Scientist: The target is the uncharacterized protein MJ1183 from Methanocaldococcus jannaschii.

Target sequence: MGDIMTLKLLKEENGLSPMLREFRTLVRDSNIEKVAFVGSVGVCQPFAELFGYAIRDKECYFIPDGDLNKVKKLVIKDIGMQMEDFENLNKVDAIVLFGGLAMPKYGVEVDKIKELINKLSPKKVIGVCFMSIFQKAGWDKEIDFDYLMDGFIKVSIYCKD

Starting binder sequence: GKELARLIKEYKEKAQKIIDKWIEKVIEKEPDNYTAMMLLEMLIRIVALLLAPKLKEAKTLKEKEKLVKEALAKVEDYAKFIFDFFYN

Modelled complex:
């Protein structure tokens, strides 16, 4: 087990569209062809289909809660992507972890995800979350993320004089 | 150009009505589940980003209207997935 590297700020963007553009660029520049998205079924499925659509030229899978017995393959449909049952996923080039996995009460144990990473032997581990959920849950100290995309809501409040 | 913007605006207005109904259901279960409410609101943008490229490819207004209808159905499906995750 190697040391987990400290994450440094690489870039800041504003909005979901630039987030997807940066994700697509990262995947392309890393020579990634086969990607497993990992997340909770209800919360993360819309994000998995959106991010999968952004890299729709790649082979994409979704692994609900990290359970390799429930793997889905993402395929192009009329609007975005759709999920189809798939068997025997053994190796990928990248794993993308969605923040729903680390939600209190609803998430999974981080050790389950560590085991999944070991089994699939990816070149890159990418986190995608909102409101720093991975850092708040301490997953940044447990998983050696190559990249972590972390989204926030910016609020501006105005009042009259 | 203008046709694409009009269709996206129509989608957003109708999607908001769908999402407002699901937010009301969340409030009935847990009036302080702001996470669920935030996730539901994000669906409008998520599906808009899936819809826009298809609207650009479509050739006829009829095809584009069908895509808007399909996008609204997807918003409904995703909203149900989120609600069921928390409450079923």
């Amino acid at each position: 087990m190697g040391d987990i590297m400290t994450l440094k700020l690489l870039k800041e963007e504003n909005g979901l569209s630039p987030m997807l553009r940066e994700f697509r660029t990262l995947v392309r520049d890393s020579n990634i062809e086969k990607v497993a998205f990992v997340g909770s079924v209800g919360v993360c499925q819309p994000f998995a289909e959106l991010f999968g659509y952004a890299i729709r030229d790649k082979e994409c899978y979704f692994i609900p809660d990290g359970d390799l017995n429930k793997v889905k393959k993402l395929v192009i449909k009329d609007i975005g992507m759709q999920m189809e049952d798939f068997e025997n996923l053994n190796k990928v080039d990248a794993i993308v972890l969605f923040g729903g996995l680390a939600m209190p009460k609803y998430g999974v144990e981080v050790d389950k995800i560590k085991e999944l990473i070991n089994k699939l032997s990816p070149k890159k581990v990418i986190g995608v979350c909102f409101m720093s959920i991975f850092q708040k849950a301490g997953w940044d100290k447990e998983i050696d993320f190559d990249y972590l995309m972390d989204g926030f809501i910016k609020v501006s409040i105005y009042c009259k004089d | 150009g203008k046709e694409l913007a009009r269709l996206i605006k129509e989608y957003k207005e109708k999607a908001q009505k769908i999402i407002d109904k699901w937010i009301e259901k969340v409030i009935e279960k847990e009036p302080d589940n702001y996470t669920a409410m935030m996730l539901l609101e994000m669906l409008i943008r998520i599906v808009a980003l899936l819809l826009a490229p298809k609207l650009k490819e479509a050739k006829t207004l009829k095809e584009k209207e069908k895509l808007v209808k399909e996008a609204l159905a997807k918003v409904e499906d995703y909203a149900k997935f989120i609600f069921d995750f928390f409450y079923n």

All structures here are modeled, so every effect on binding is a prediction rather than a measurement.

What do the binder mutations Leu39Tyr, Leu50Met and Glu70Lys do in the first step?

Colleague: The calculation strongly favors them, and this design becomes the parent for what follows. On binder helix 2, Tyr39 keeps target Val43 and adds Phe47, while Met50 adds target Ile79 to its contacts with Leu50, Tyr53 and Gly80. On helix 3, Lys70 replaces a like-charge pairing with a salt bridge to target Asp78. Broader packing and better-matched charge may both contribute.

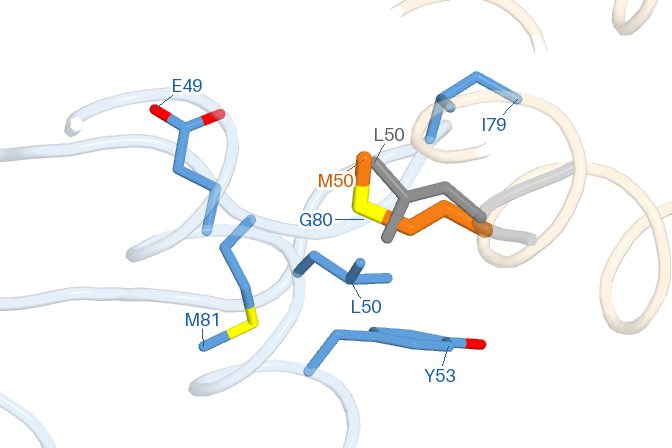
Leu50Met near target Leu50, Tyr53 and Ile79, with the old side chain gray, the new one orange and target residues blue. Only one of the repeated predictions is pictured each time, with dashes for its possible hydrogen bonds; a bond that most other predictions lack is treated as absent in the text.

Scientist: What about Leu49Ser, Phe81Asn and Phe85Leu?

Colleague: They are disfavored, so the parent stays. Ser49 nearly loses target Leu16 and Leu50, Asn81 only grazes target Gln45, and Leu85 gives up target Ser40 and Met103. Reduced nonpolar coverage is a plausible cause, though no single mutation can be blamed.

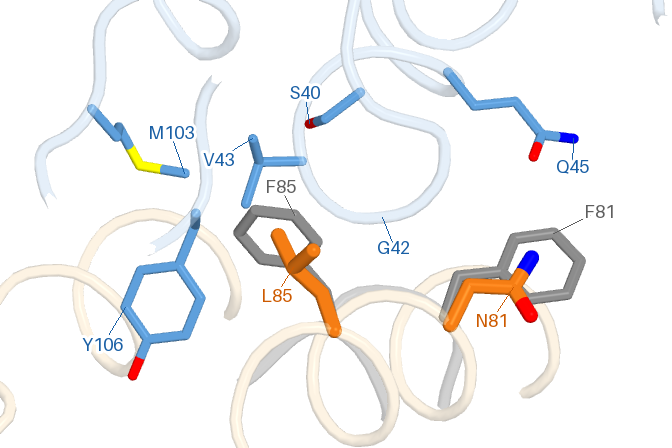
Phe85Leu and Phe81Asn beside target Val43, Gln45 and Tyr106.

Scientist: And Arg45Glu, Lys54Asp and Ile82Val?

Colleague: This set is slightly favored and carries forward. Binder position 45 loses its hydrogen bond to target Ser17, while Val82 still meets target Val43. Asp54 gains a hydrogen bond to the target Ile79 backbone, but puts negative charge near target Asp78, where lysine packs in the old parent. These exchanges may nearly cancel.

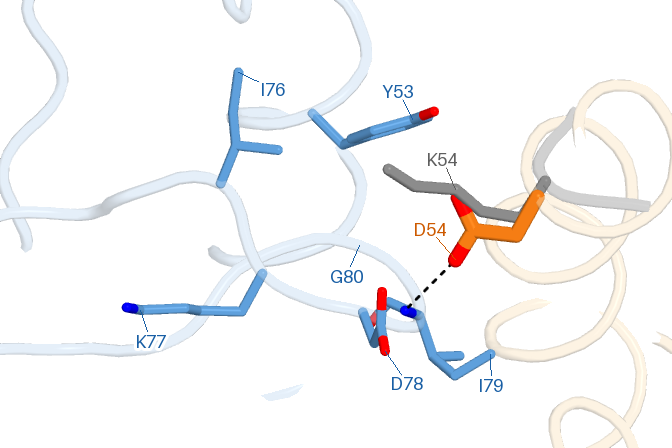
Lys54Asp beside target Asp78 and Ile79.

Scientist: How do Ile46Phe, Leu49Trp and Tyr78Val fare?

Colleague: They are heavily disfavored, and no reliable bound arrangement emerges. In the parent, Ile46 and Leu49 together cover target Leu16, Pro46, Phe47 and Leu50, while binder Tyr78 hydrogen-bonds to target Glu49. Larger rings might crowd that patch, and valine cannot supply the bond, but the explanation is uncertain.

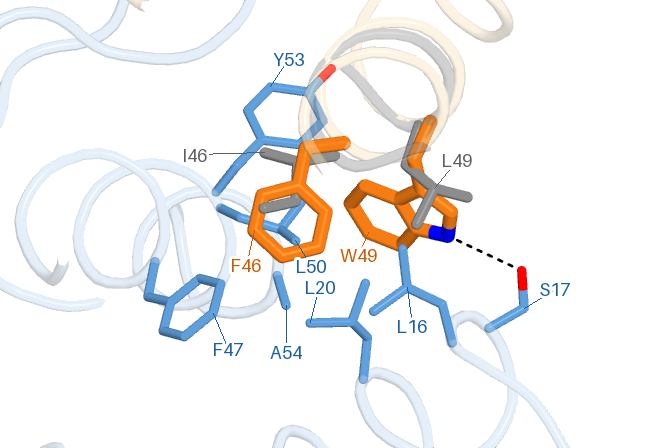
Leu49Trp and Ile46Phe with target Leu16, Phe47 and Leu50.

Scientist: What does Ile46Val do alone?

Colleague: The calculation is indifferent, and Ile46 stays. Valine reaches the same target residues, Pro46, Phe47 and Leu50, suggesting that a slightly smaller branched side chain suffices on this nonpolar surface.

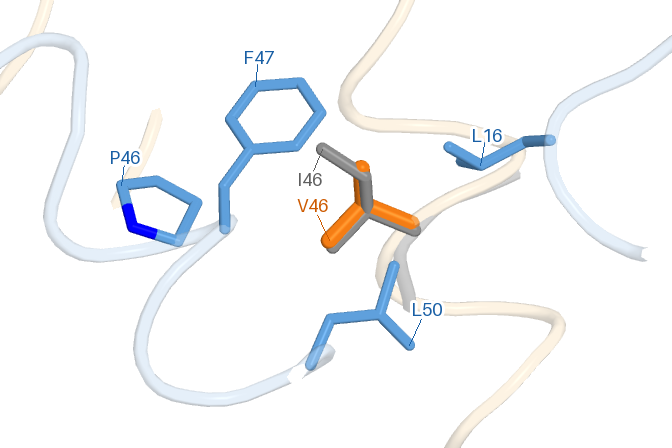
Ile46Val against target Pro46, Phe47 and Leu50.

Scientist: What follows from Glu45Phe, Ala71Val and Val82Lys?

Colleague: The calculation strongly disfavors this step and cannot place the binder with confidence. The parent's Ala71 rests against target Ile79 and its Val82 against target Val43, while its Glu45 hardly reaches the target. All three side chains grow, so crowding is possible, but there are no dependable new contacts to judge by.

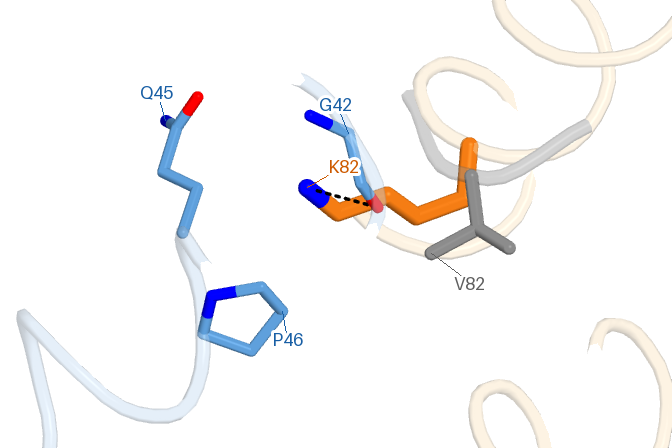
Val82Lys near target Gly42, Gln45 and Pro46, with the old binder overlaid on the new pose.

Scientist: And Tyr39Trp, Lys70Phe and Tyr78Arg?

Colleague: These are strongly disfavored. Trp39 adds target Phe130, but Phe70 trades the salt bridge with target Asp78 for packing. Arg78 keeps target Pro46 and makes a salt bridge with target Glu49 in place of tyrosine's hydrogen bond and packing. Losing the lysine's charge or the tyrosine's ring may outweigh the gains.

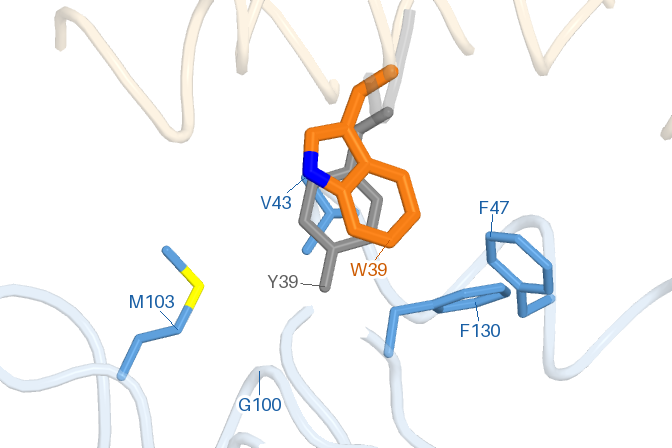
Tyr39Trp beside target Val43, Phe47 and Phe130.

Scientist: What happens with Phe81Gly, on helix 3?

Colleague: It is slightly favored and joins the parent. Phenylalanine lies against target Gly42 and Gln45, whereas glycine only brushes Gly42, and binder Phe85 loses that residue too. The contacts don't explain the improvement.

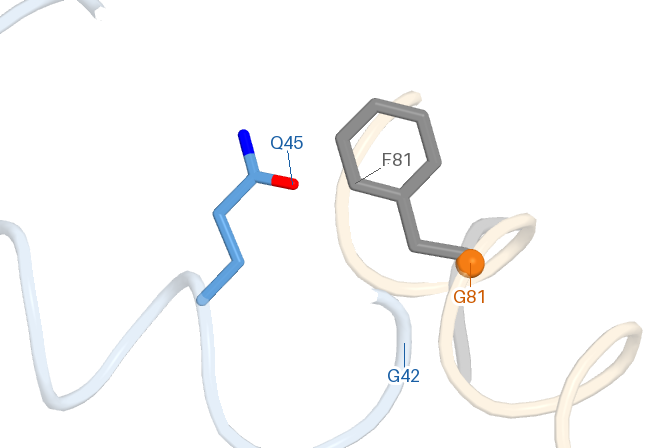
Phe81Gly next to target Gly42 and Gln45.

Scientist: How about Asp54Met, on helix 2?

Colleague: It is neither favored nor disfavored, so Asp54 remains. Methionine lies against target Asp78 and Ile79, removing both the like-charge pairing and the backbone hydrogen bond, perhaps an even exchange.

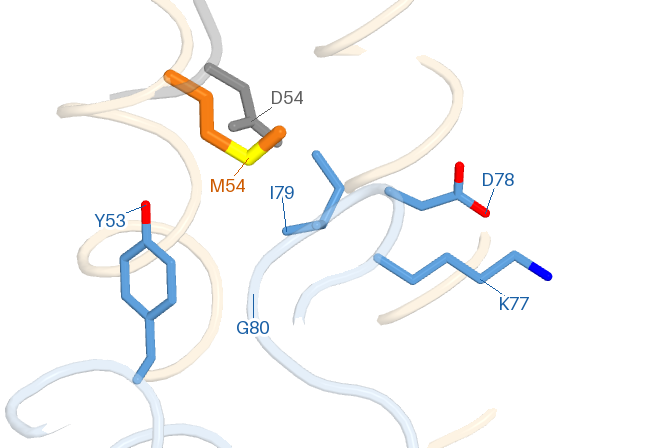
Asp54Met beside target Asp78 and Ile79.

Scientist: What comes of Met50Phe, Leu67Asn and Tyr78Arg?

Colleague: The calculation disfavors them by a wide margin. Phe50 adds target Glu49, Asn67 loses target Asp78, and Arg78 again forms a salt bridge with target Glu49. Binder Met42 and Leu49 also shed nonpolar contacts. Both steps containing Tyr78Arg fare badly, which suggests that charge cannot replace the ring, although neither isolates it.

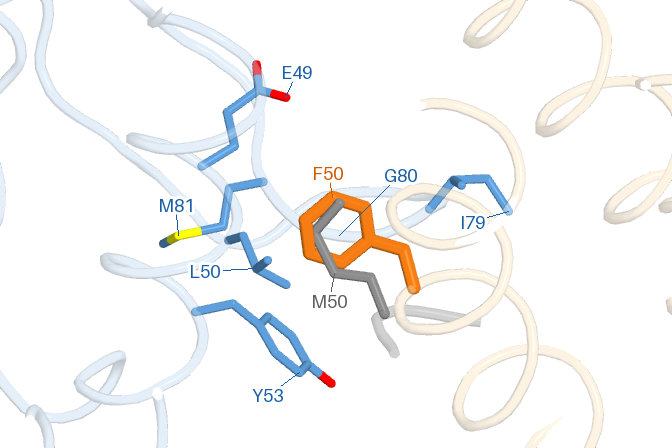
Met50Phe among target Glu49, Leu50, Tyr53 and Ile79.

Scientist: And Met38Leu, Tyr39Gln and Val82Leu?

Colleague: They come out about level with the parent, which is kept. Leu38 holds target Ile153 but loses Phe130, Gln39 loses target Phe47 and only skims Val43, and Leu82 leaves target Val43. The contacts don't explain why this thinner packing is tolerated.

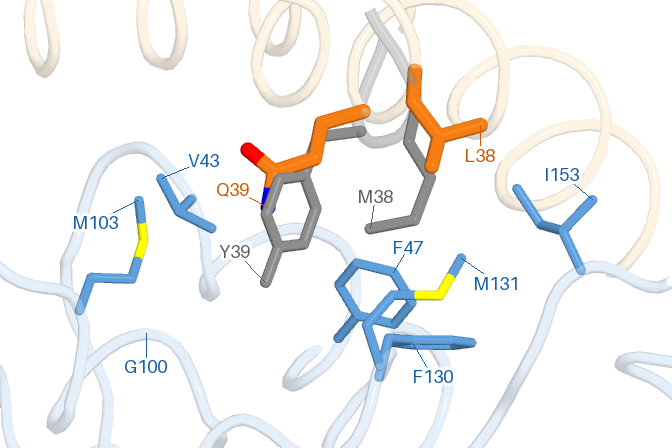
Met38Leu and Tyr39Gln near target Val43, Phe47, Phe130 and Ile153.

Scientist: What about Val82Arg, Phe85Thr and Phe86Thr, toward the end of helix 3?

Colleague: The calculation has no real preference, and the parent stands. Much of the packing on target Val43 and Met103 disappears, but both threonines touch target Tyr106, and Thr86 hydrogen-bonds to it and makes a backbone hydrogen bond with target Lys105. Polar contacts may compensate along this loop.

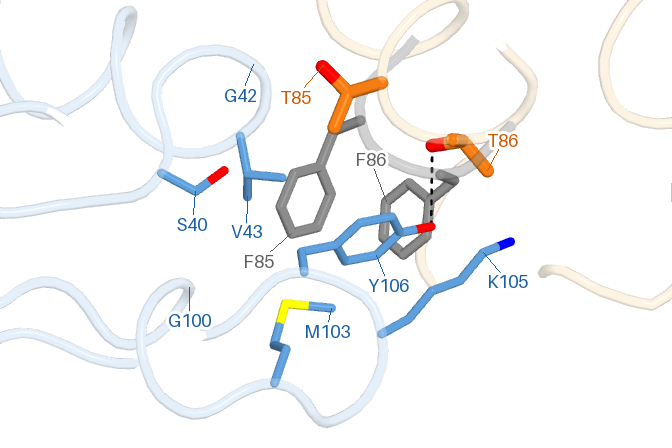
Phe85Thr and Phe86Thr near target Met103, Lys105 and Tyr106.

Scientist: How does Asp54Arg compare?

Colleague: It is about even and is not adopted. Arginine lies against target Asp78 and hydrogen-bonds to the backbone of target Lys77 and Asp78 instead of Ile79. Binder Leu51 and Leu67 lose their packing on that loop, possibly offsetting the better charge match.

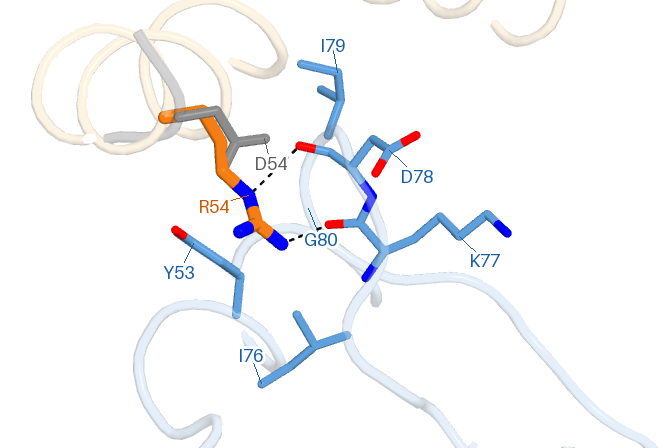
Asp54Arg beside target Lys77, Asp78 and Ile79.

Scientist: And Ile27Lys, on helix 1, with Ala48Leu and Asp54Lys?

Colleague: The calculation favors neither design, so the parent continues. Binder positions 27 and 48 have no consistent target contact before or after. Lys54 packs against target Asp78 and removes the like-charge pairing, but gives up the backbone hydrogen bond.

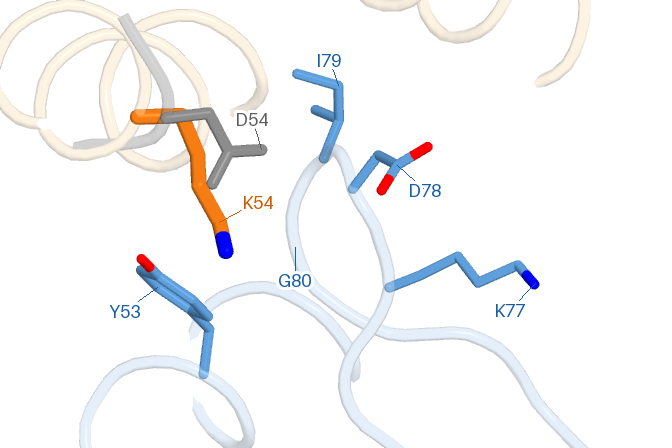
Asp54Lys near target Tyr53, Asp78 and Ile79.

Scientist: What do Tyr11Phe, Asp54Glu and Lys74Arg do?

Colleague: The result is essentially a tie, leaving the parent in place. Binder position 11 stays off the interface, and Glu54 hydrogen-bonds to target Tyr53 instead of Ile79. Arg74 keeps the salt bridge to target Glu49 and the bond to the Ile79 backbone, but loses the one to target Met81 and nears the positive Lys77. Either basic residue seems workable.

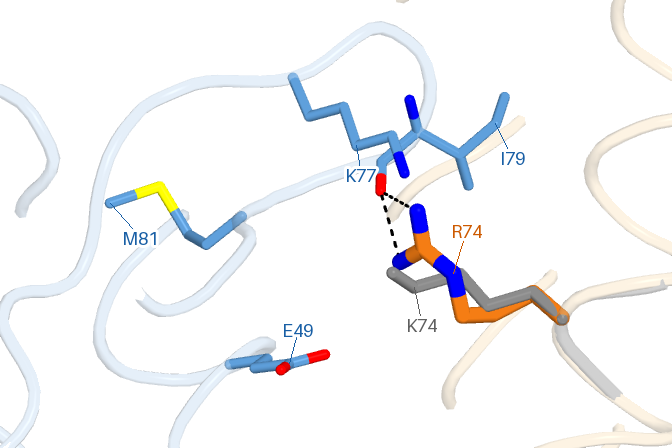
Lys74Arg among target Glu49, Lys77, Ile79 and Met81.

Scientist: How about Thr35Ile, Met50Phe and Asp54Lys?

Colleague: This step is roughly neutral and is not carried forward. Ile35 turns a glancing contact with target Met103 into packing, Phe50 adds target Glu49, and Lys54 scarcely reaches target Asp78. Phe50 is tolerated here, so it is an unlikely sole cause of the earlier drop with Leu67Asn and Tyr78Arg.

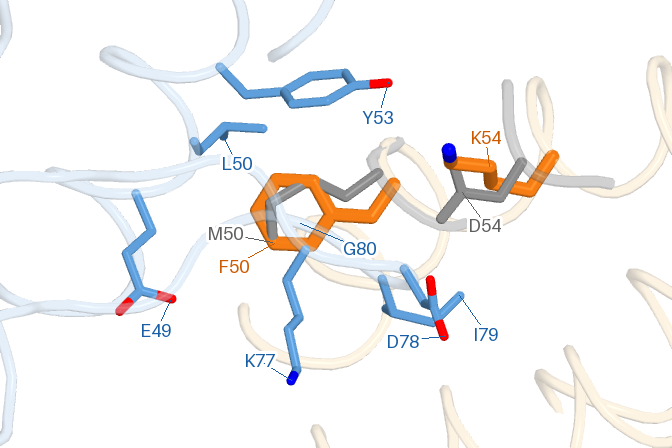
Met50Phe and Asp54Lys near target Glu49, Tyr53 and Asp78.

Scientist: And Met42Trp, Pro53Ile and Gly81Asn?

Colleague: The calculation rates them much like the parent, which stays. Trp42 covers target Phe47 and Phe130 as methionine does, Ile53 keeps target Tyr53, and Asn81 only brushes target Gly42 and Gln45. The extra bulk appears to add little.

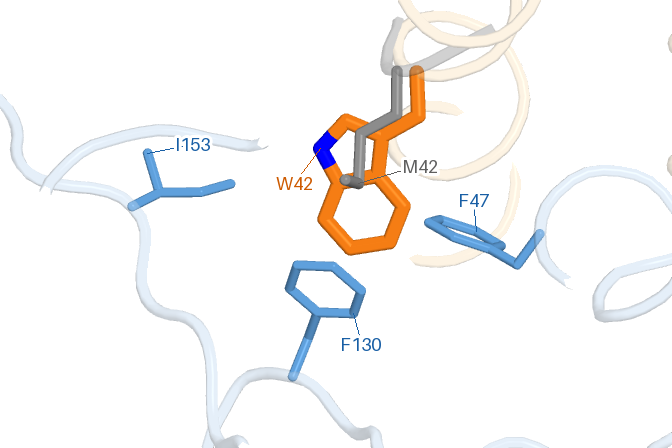
Met42Trp beside target Phe47, Phe130 and Ile153.

Scientist: Which design ranks highest overall?

Colleague: The one carrying Leu39Tyr, Arg45Glu, Leu50Met, Lys54Asp, Glu70Lys, Phe81Gly and Ile82Val. It is strongly favored over the start, and its interface is predicted with confidence.

Its sequence is: GKELARLIKEYKEKAQKIIDKWIEKVIEKEPDNYTAMMYLEMLIEIVALMLAPDLKEAKTLKEKEKLVKKALAKVEDYAKGVFDFFYN

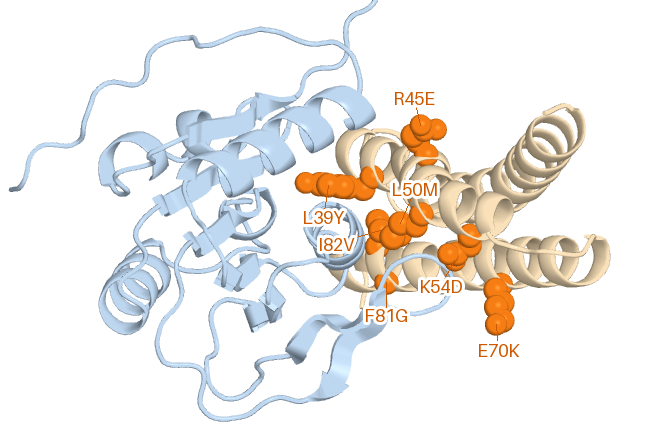
The final complex, with the target pale blue, the binder pale orange and side chains that differ from the start as orange spheres.

Scientist: So what does this target want from a binder?

Colleague: The predictions favor a nonpolar face on helix 2, with Tyr39, Met42, isoleucine or valine at 46, Leu49 and Met50 covering the target surface around Val43, Phe47, Leu50 and Tyr53. On helix 3, they favor positive side chains at 70 and 74, facing target Asp78 and Glu49, and tyrosine at 78 against target Pro46 and Glu49. Much of this rests on grouped mutations.

Binder position 54 accepts varied chemistry, 81 needs no side chain, and 85 and 86 can meet target Tyr106 with rings or, alongside Arg82, with threonines. The predictions disfavor combinations that replace Tyr78, put large rings at both 46 and 49, shrink 49, 81 and 85 together, or enlarge 45, 71 and 82 together.